The target is the copper chaperone PCu(A)C from *Saccharobesus litoralis*, possibly only one domain of it. Proteins of this family carry copper to other proteins outside the cytoplasm.

Target sequence: MKNKETNLKSLFLYPLLKAFGCCLALVSSLAWANLTFENAHVRLLPPNVKNTAAFVSITNTGQEGICLVKAWGDKSQTVEFHDHIMQNDMMKMVHVPRVHIAAGETVTLQSGSLHLMLLNLTEKLKLGDSVTFTLEDDTEKRYTFSATVEKVQSSVSHGHKHHHH

The binder is a small helical protein of 73 residues.

Starting binder sequence: EDKLDKFIEEIVDLLKKKGFKESDIQEFIQFFLDNYFKNYSDESFEKFIKFLESKNGKVSKKELKEAFKKYFQ

Predicted starting complex, target first:
Amino acid sequence: MKNKETNLKSLFLYPLLKAFGCCLALVSSLAWANLTFENAHVRLLPPNVKNTAAFVSITNTGQEGICLVKAWGDKSQTVEFHDHIMQNDMMKMVHVPRVHIAAGETVTLQSGSLHLMLLNLTEKLKLGDSVTFTLEDDTEKRYTFSATVEKVQSSVSHGHKHHHH
Amino acid sequence: EDKLDKFIEEIVDLLKKKGFKESDIQEFIQFFLDNYFKNYSDESFEKFIKFLESKNGKVSKKELKEAFKKYFQ
């Protein structure tokens, strides 16, 4: 009497626990993020400059390479990936049609290299404003992040003029 | 800071006076900030401005980028 009820409940509970454990493992796999974004910021420029740049470090935390092919933002008409190349002994800024990020790789979009270009801002940016970006890969998967509008830092500006008096 | 903003405003105004179209001015500003602003000095800026002012009439996009390389490299 006592042993039958206990054994029967244990027998049904054991298969249910195994099924629950499998579901938890699947949920954990689905929760794995493919891209993370760090230090995202937008260059603040005077209002008479209608284009600006954005910078971010992008880490692929997944198991497969990701190739980004499109970008949008909520504060400009167009967002493109741009880079600097040497062509015919002249430095050029060019639209880059794709950005590859290998599994586990971090690609840093920064000044003077690969970056996001915001073309034709649709509103005046202010220091501390948030800009939302959407990136799309070559499988049409989309990734969203926010960047803060920040001042451009100058390393050298004041002392040299005063010393030449 | 305010010095960068004043510098950018002065370049934009000068390039407008030299007859550059808006899209070219925008490209130049980003190109300068990305590649050469770290090498900025008031002397290099003054030489660059004098070069542009010495050009009577229109300055080509190629000439502008060559001048940028010459004075800020």

Three of its helices touch the target. In helix 1, L4 rests against V152 of the target, D5, I8 and E9 gather around P46, and V12 meets N48. Helix 2 does the most work. Q26 hydrogen-bonds to the backbone of the target's N48, K50 and N51, Q30 hydrogen-bonds to R43, F31 covers M91, L33 lies against R43 and L45, and D34 forms a salt bridge with R43. Just after it, F37 touches S154 from a loop. In helix 4, K65 and E66 sit over M90, and K69 reaches the backbone of D89.

Each variant below is built on the parent, meaning the best design so far, and replaces it only if predicted to bind better. Every structure and every binding effect here is computed, not measured, and could be wrong.

## Variant 1: K3Y

If K3Y is engineered into this binder, the target is predicted to find it an unchanged partner. The parent stays as it is. Position 3 lies near the start of helix 1, where neither the lysine nor the tyrosine makes a steady contact with the target. With no lasting neighbor there, swapping a charged chain for an aromatic one probably has little to act on.

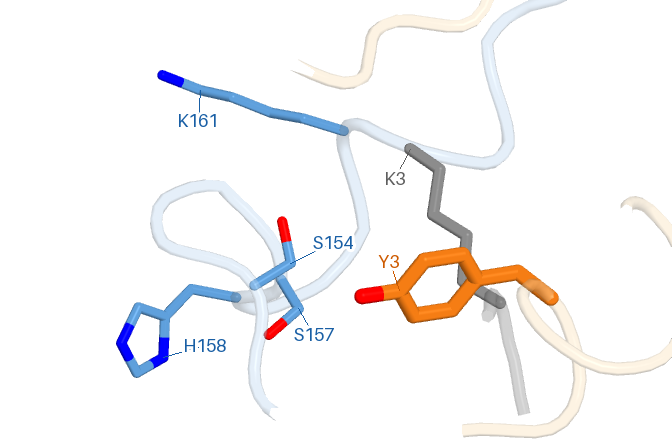
K3Y on the binder, with the old side chain in gray, the new one in orange and the target's S154, S157, H158 and K161 in blue. In every panel, a dashed line is a polar contact in that particular model; the text goes by what most predictions agree on, which may be fewer bonds.

## Variant 2: K65Y

Carrying K65Y, the binder is predicted to be improved in binding relative to the parent, and it becomes the new parent. Position 65 is in helix 4, facing the target's M90. Lysine already lies against that methionine, and tyrosine keeps the contact. An aromatic ring probably suits a greasy methionine better than a charged chain does. The modelled pose also shifts: L33 reaches V152 and D34 reaches S111, while Q26 loses its packing with V49 and K50, so the ring may not be the whole story.

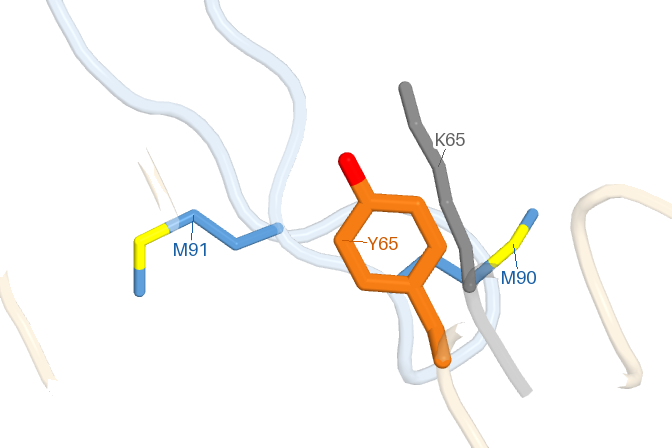
K65Y on the binder, beside the target's M90 and M91.

## Variant 3: Q30R

Looking at Q30R, the predicted binding verdict is unfavorable, and the parent is kept. Q30, in the middle of helix 2, hydrogen-bonds to the target's R43 and rests against M93 and M117. Arginine keeps both methionine contacts and gains a hydrogen bond to H115, but the bond to R43 is gone. A likely reason is charge: a positive side chain is a poor neighbor for R43, where neutral glutamine is welcome.

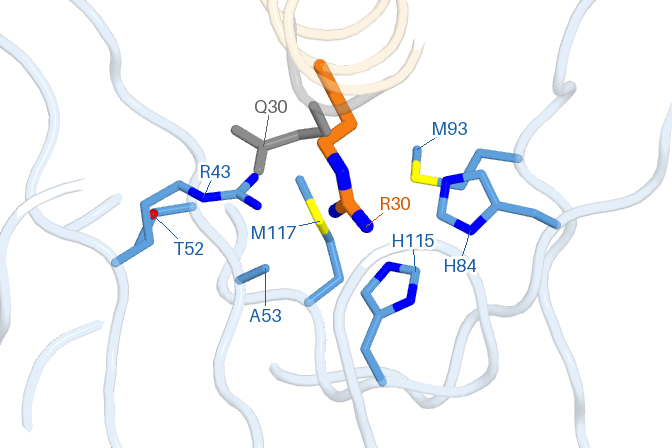
Q30R on the binder, near the target's R43, M93, H115 and M117.

## Variant 4: K3E

K3E is likely a wash, by prediction, and the parent does not change. This is position 3 again, now with the charge reversed from positive to negative. Neither side chain finds a steady partner on the target. Together with K3Y, this suggests that the spot is tolerant because it lies outside the working interface.

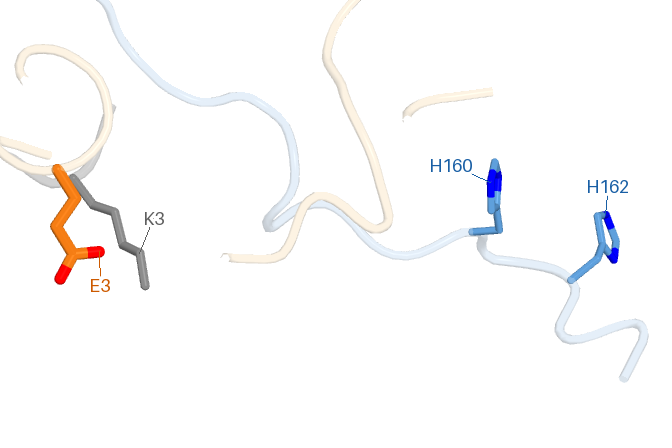
K3E on the binder, with the target's H160 and H162 nearby.

## Variant 5: E1M, Q26P, I29M and F37W

Per the model, these four edits together probably lower affinity for the target, and by a large margin. The parent is retained. In it, Q26 hydrogen-bonds to the backbone of N51, and F37 touches S155 and bonds to it through its own backbone. E1 and I29 have no steady contact. The model cannot place the edited binder reliably, so its new contacts explain nothing. One suspect is Q26P, since proline tends to disrupt a helix and cannot replace glutamine's hydrogen bond, but the edits were not separated.

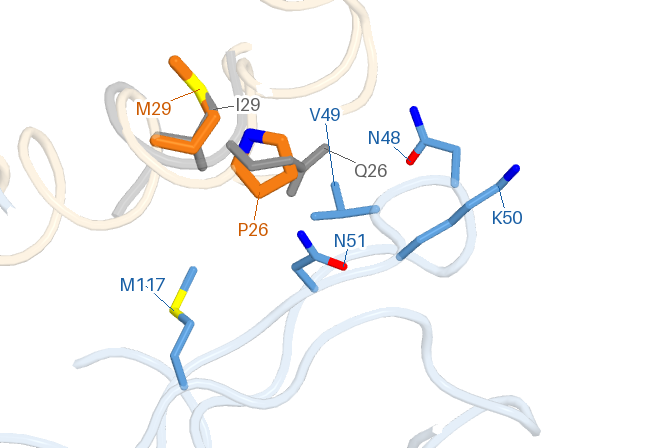
Q26P and I29M on the binder, near the target's N48, V49, K50, N51 and M117.

## Variant 6: N35F and K38P

If N35F and K38P are engineered in together, the target is predicted to find the binder a tighter partner. This pair is carried forward as the new parent. N35, late in helix 2, has no steady contact, whereas F35 settles against the target's H84, M91 and G112. At 38, in the loop that follows, lysine and proline alike only graze S155. The new aromatic contact at 35 is the plausible source of the gain, though the pair was not split.

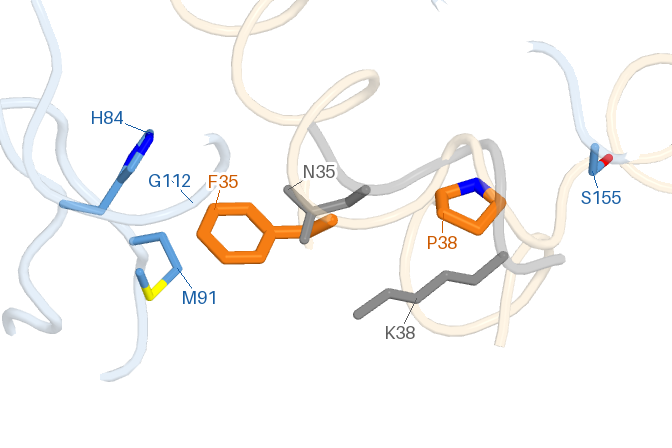
N35F and K38P on the binder, near the target's H84, M91, G112 and S155.

## Variant 7: K3R, E27S, L33Q and F37W

Carrying these four edits, the binder is predicted to be badly impaired in binding relative to the parent, which stays in place. L33 lies against R43 and L45; Q33 bonds to R43 but leaves L45. S27 keeps a hydrogen bond to the backbone of M93 but loses E27's packing there. W37 gives up V152, and R3 touches nothing steadily. Elsewhere, L4 also loses V152. Losing a greasy side chain beside L45 may contribute, but the blame cannot be divided.

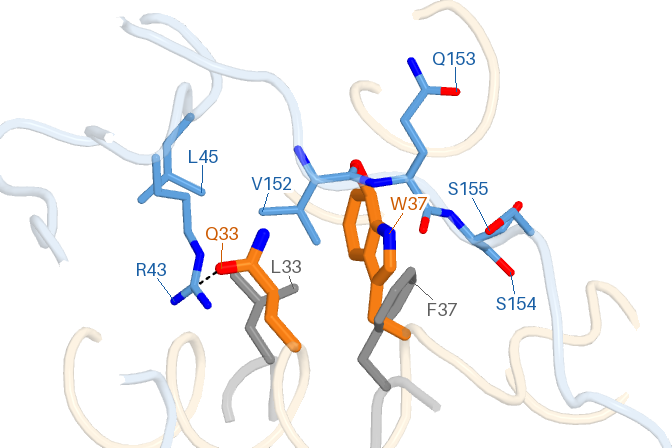
L33Q and F37W on the binder, near the target's R43, L45, V152, Q153 and S154.

## Variant 8: F31I

Looking at F31I, the predicted binding verdict is favorable, and the edit joins the parent. Position 31, in helix 2, faces the target's methionine strand. Phenylalanine covers M91; isoleucine covers both M91 and M93. Y65 also gains a hydrogen bond to the backbone of M91. Isoleucine stays greasy but is smaller, which may let the surfaces fit together better.

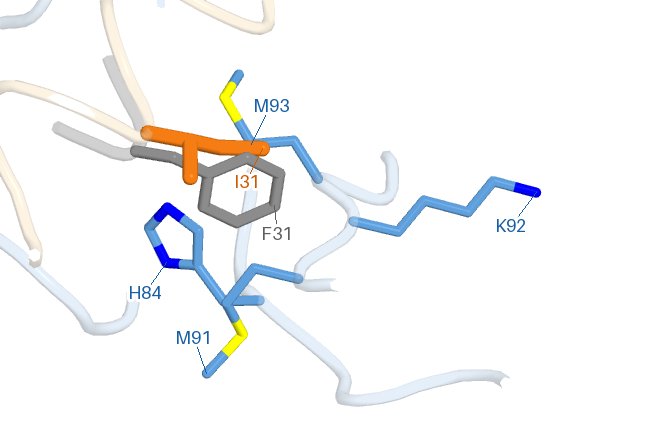
F31I on the binder, near the target's H84, M91, K92 and M93.

## Variant 9: V12T and L33D

V12T with L33D is likely a setback, and the predicted loss is large. The parent is unchanged. T12 still meets N48 from helix 1, as V12 did. At 33, aspartate gains a salt bridge with R43 but abandons L45. L4 also loses V152, and Q30 loses its hydrogen bond to the backbone of N51. The new salt bridge apparently does not pay for what goes missing, perhaps because a charged side chain is a poor match for L45.

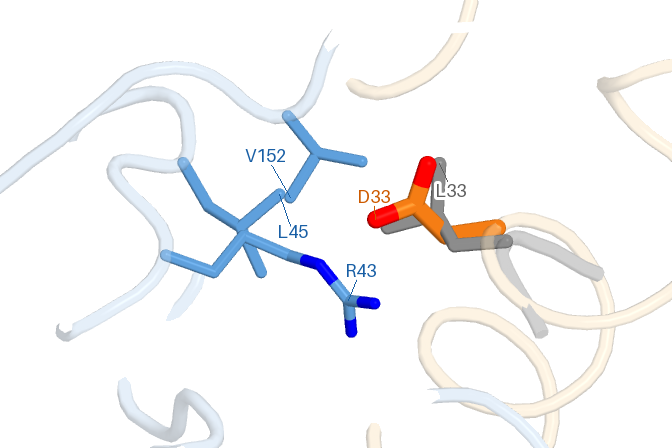
L33D on the binder, near the target's R43, L45 and V152.

## Variant 10: L4I and E9I

Per the model, L4I and E9I together probably do not alter affinity for the target, so the parent remains. Both positions are in helix 1. I4 keeps L4's contact with V152, as expected from two greasy side chains of equal size. I9 keeps E9's contact with P46 but loses the one with N48, with no predicted net cost.

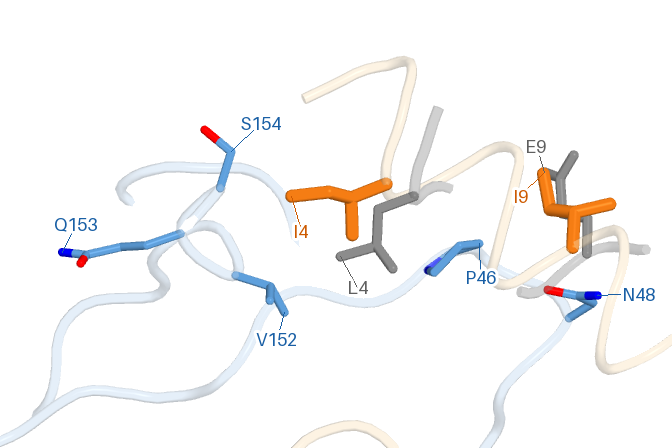
L4I and E9I on the binder, near the target's P46, N48, V152, Q153 and S154.

## Variant 11: P38E and Y65F

If P38E and Y65F are engineered in, the target is predicted to find the binder an unchanged partner, and the parent holds. P38 only grazes V156, and E38 only grazes S155 and H160. At 65, phenylalanine loses tyrosine's hydrogen bond to the backbone of M91 but rests against both M90 and M91. Keeping the aromatic ring may compensate for the lost bond.

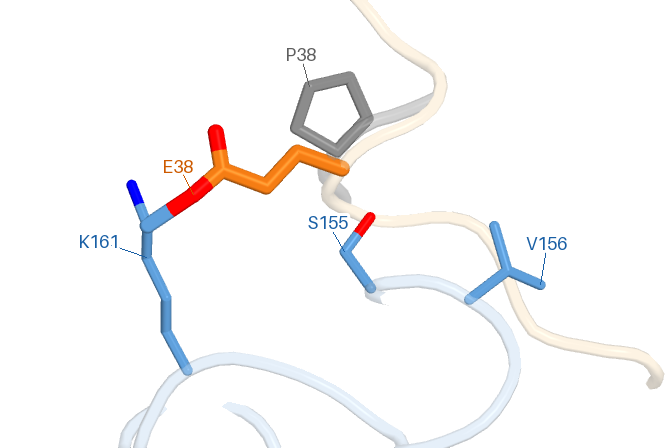
P38E on the binder, near the target's S155, V156 and K161.

## Variant 12: D13E

Carrying D13E, the binder is predicted to be unchanged in binding relative to the parent, which is kept. D13, in helix 1, only grazes the target's N48. Glutamate has the same charge and a longer chain, and in the model it hydrogen-bonds to N48. One added polar bond at this spot does not shift the prediction.

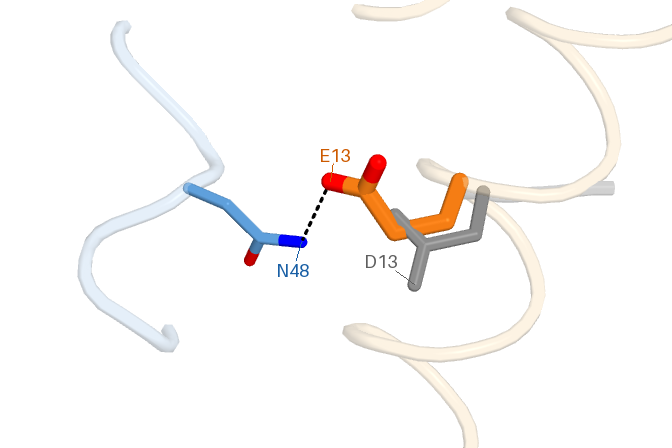
D13E on the binder, beside the target's N48.

## Variant 13: F37L

Looking at F37L, the predicted binding verdict is neutral, and the parent stands. In the loop after helix 2, F37 rests against V152 and S154, while the smaller leucine touches them only lightly. Y40 meanwhile finds V156, which may offset the loss.

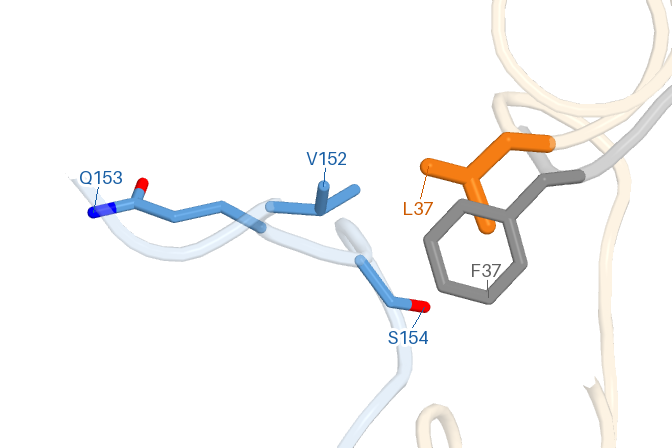
F37L on the binder, near the target's V152, Q153 and S154.

## Variant 14: L33K, F35K, Y40F and K61A

This set of four is likely a setback, with a large predicted loss, and the parent is not replaced. K33 still lies against R43 and L45, but brings a positive charge close to R43. K35 keeps F35's neighbors, H84, M91 and G112, and adds a hydrogen bond to the backbone of G112. F40 has no steady contact, and A61 gives up a faint touch on M90. Like charges at 33 and R43 are a plausible cause, though not an isolated one.

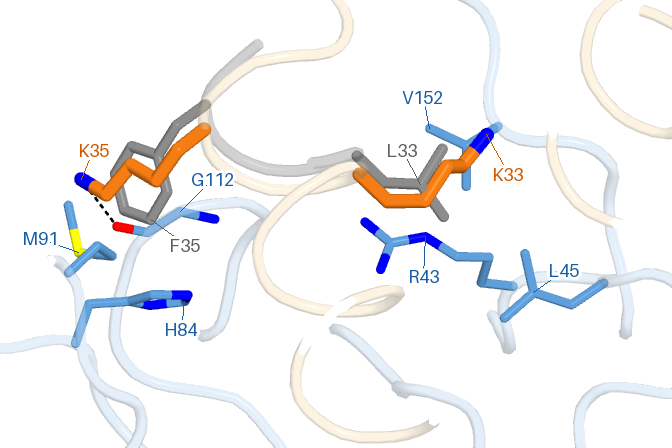
L33K and F35K on the binder, near the target's R43, L45, H84, M91 and G112.

## Variant 15: I11L, D13E, Y36F and E66N

Per the model, these four edits together probably boost affinity for the target, and they enter the parent. Yet none gains a steady contact: positions 11, 36 and 66 have none before or after, and E13 only grazes N48, as D13 did. Elsewhere, K62 gains a hydrogen bond to the backbone of N88, and Y65 rests against M91 too. The contacts do not show which edit matters, and D13E alone was predicted neutral.

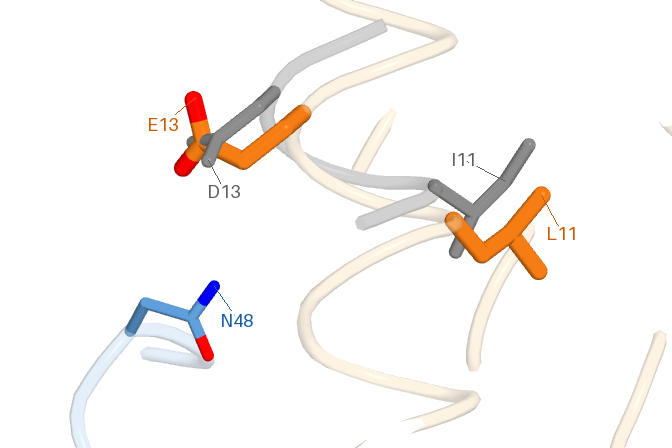
I11L and D13E on the binder, with the target's N48.

## Variant 16: I8K, E13N, E22K and K69N

If these four edits are engineered in, the target is predicted to find the binder a much looser partner. The parent is left alone. I8 rests against P46; K8 still does, also touching L45 and bonding to the backbone of L44. N13 and N69 lose faint touches on N48 and D89, and K22 grazes K50 as E22 did. The pose shifts, and E9 and V12 both lose N48. Putting a charge where greasy I8 met P46 may hurt, but the edits were tested only together.

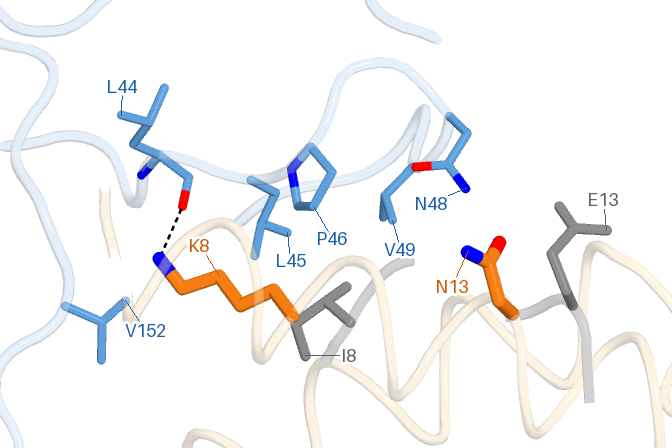
I8K and E13N on the binder, near the target's L44, L45, P46 and N48.

## Variant 17: F37L, F45A, F51E and Y71F

Carrying these four edits, the binder is predicted to be improved in binding relative to the parent, and it takes the parent's place. L37 keeps F37's contact with S154 but drops V152, while L4 gains S154. Positions 45 and 51 in helix 3, and 71 in helix 4, have no steady contact before or after. F37L alone was predicted neutral on an earlier parent, so the contacts leave the source of the gain open.

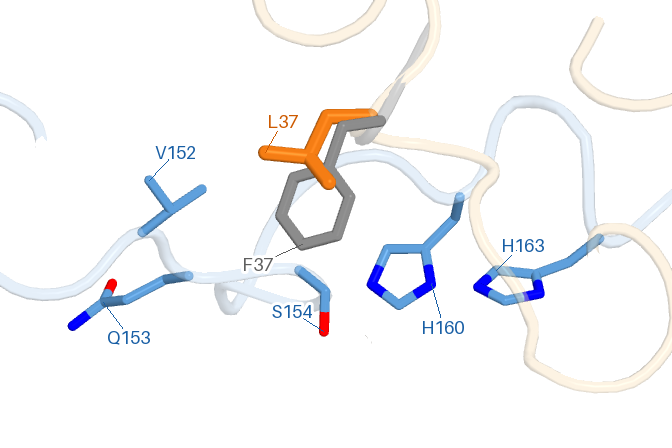
F37L on the binder, near the target's V152, Q153, S154, H160 and H163.

## The best design

This last variant is the overall best, predicted to bind far better than the starting design.

Final binder sequence: EDKLDKFIEELVELLKKKGFKESDIQEFIQIFLDFFLPNYSDESAEKFIKELESKNGKVSKKELYNAFKKFFQ

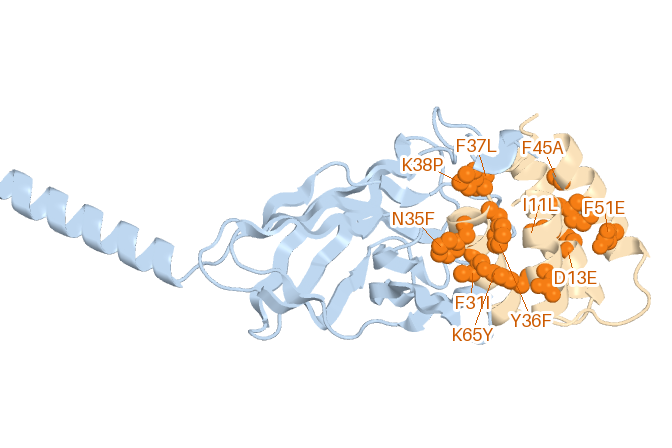
The whole final complex, with the target in pale blue, the binder in pale orange and the side chains that differ from the start as orange spheres.

## What this target wants from a binder

The predictions favor a binder whose helix 2 carries most of the interface. Position 33 wants a greasy side chain against R43 and L45: glutamine, aspartate and lysine each appeared in a variant with a large predicted loss, though always alongside other edits. Position 30 wants neutral glutamine, since arginine alone was unfavorable near R43. The acid at 34, never varied, supplies the negative charge that pairs with R43. Q26 holds the backbone around N51, and proline there is best avoided.

Against the target's methionines, the predictions favor isoleucine at 31 and an aromatic ring at 65, with phenylalanine at 35 a probable help. In helix 1, greasy residues suit 4 and 8, beside V152 and P46; lysine at 8 is a suspect, not a proven fault.

Other positions look forgiving. Position 3 accepted tyrosine or glutamate, 13 accepted aspartate or glutamate, and 37 accepted leucine, whereas tryptophan at 37 appeared only in failing groups. Above all, the predictions advise against trading greasy contacts for new polar ones: several variants gained a hydrogen bond or salt bridge and were still predicted to bind worse.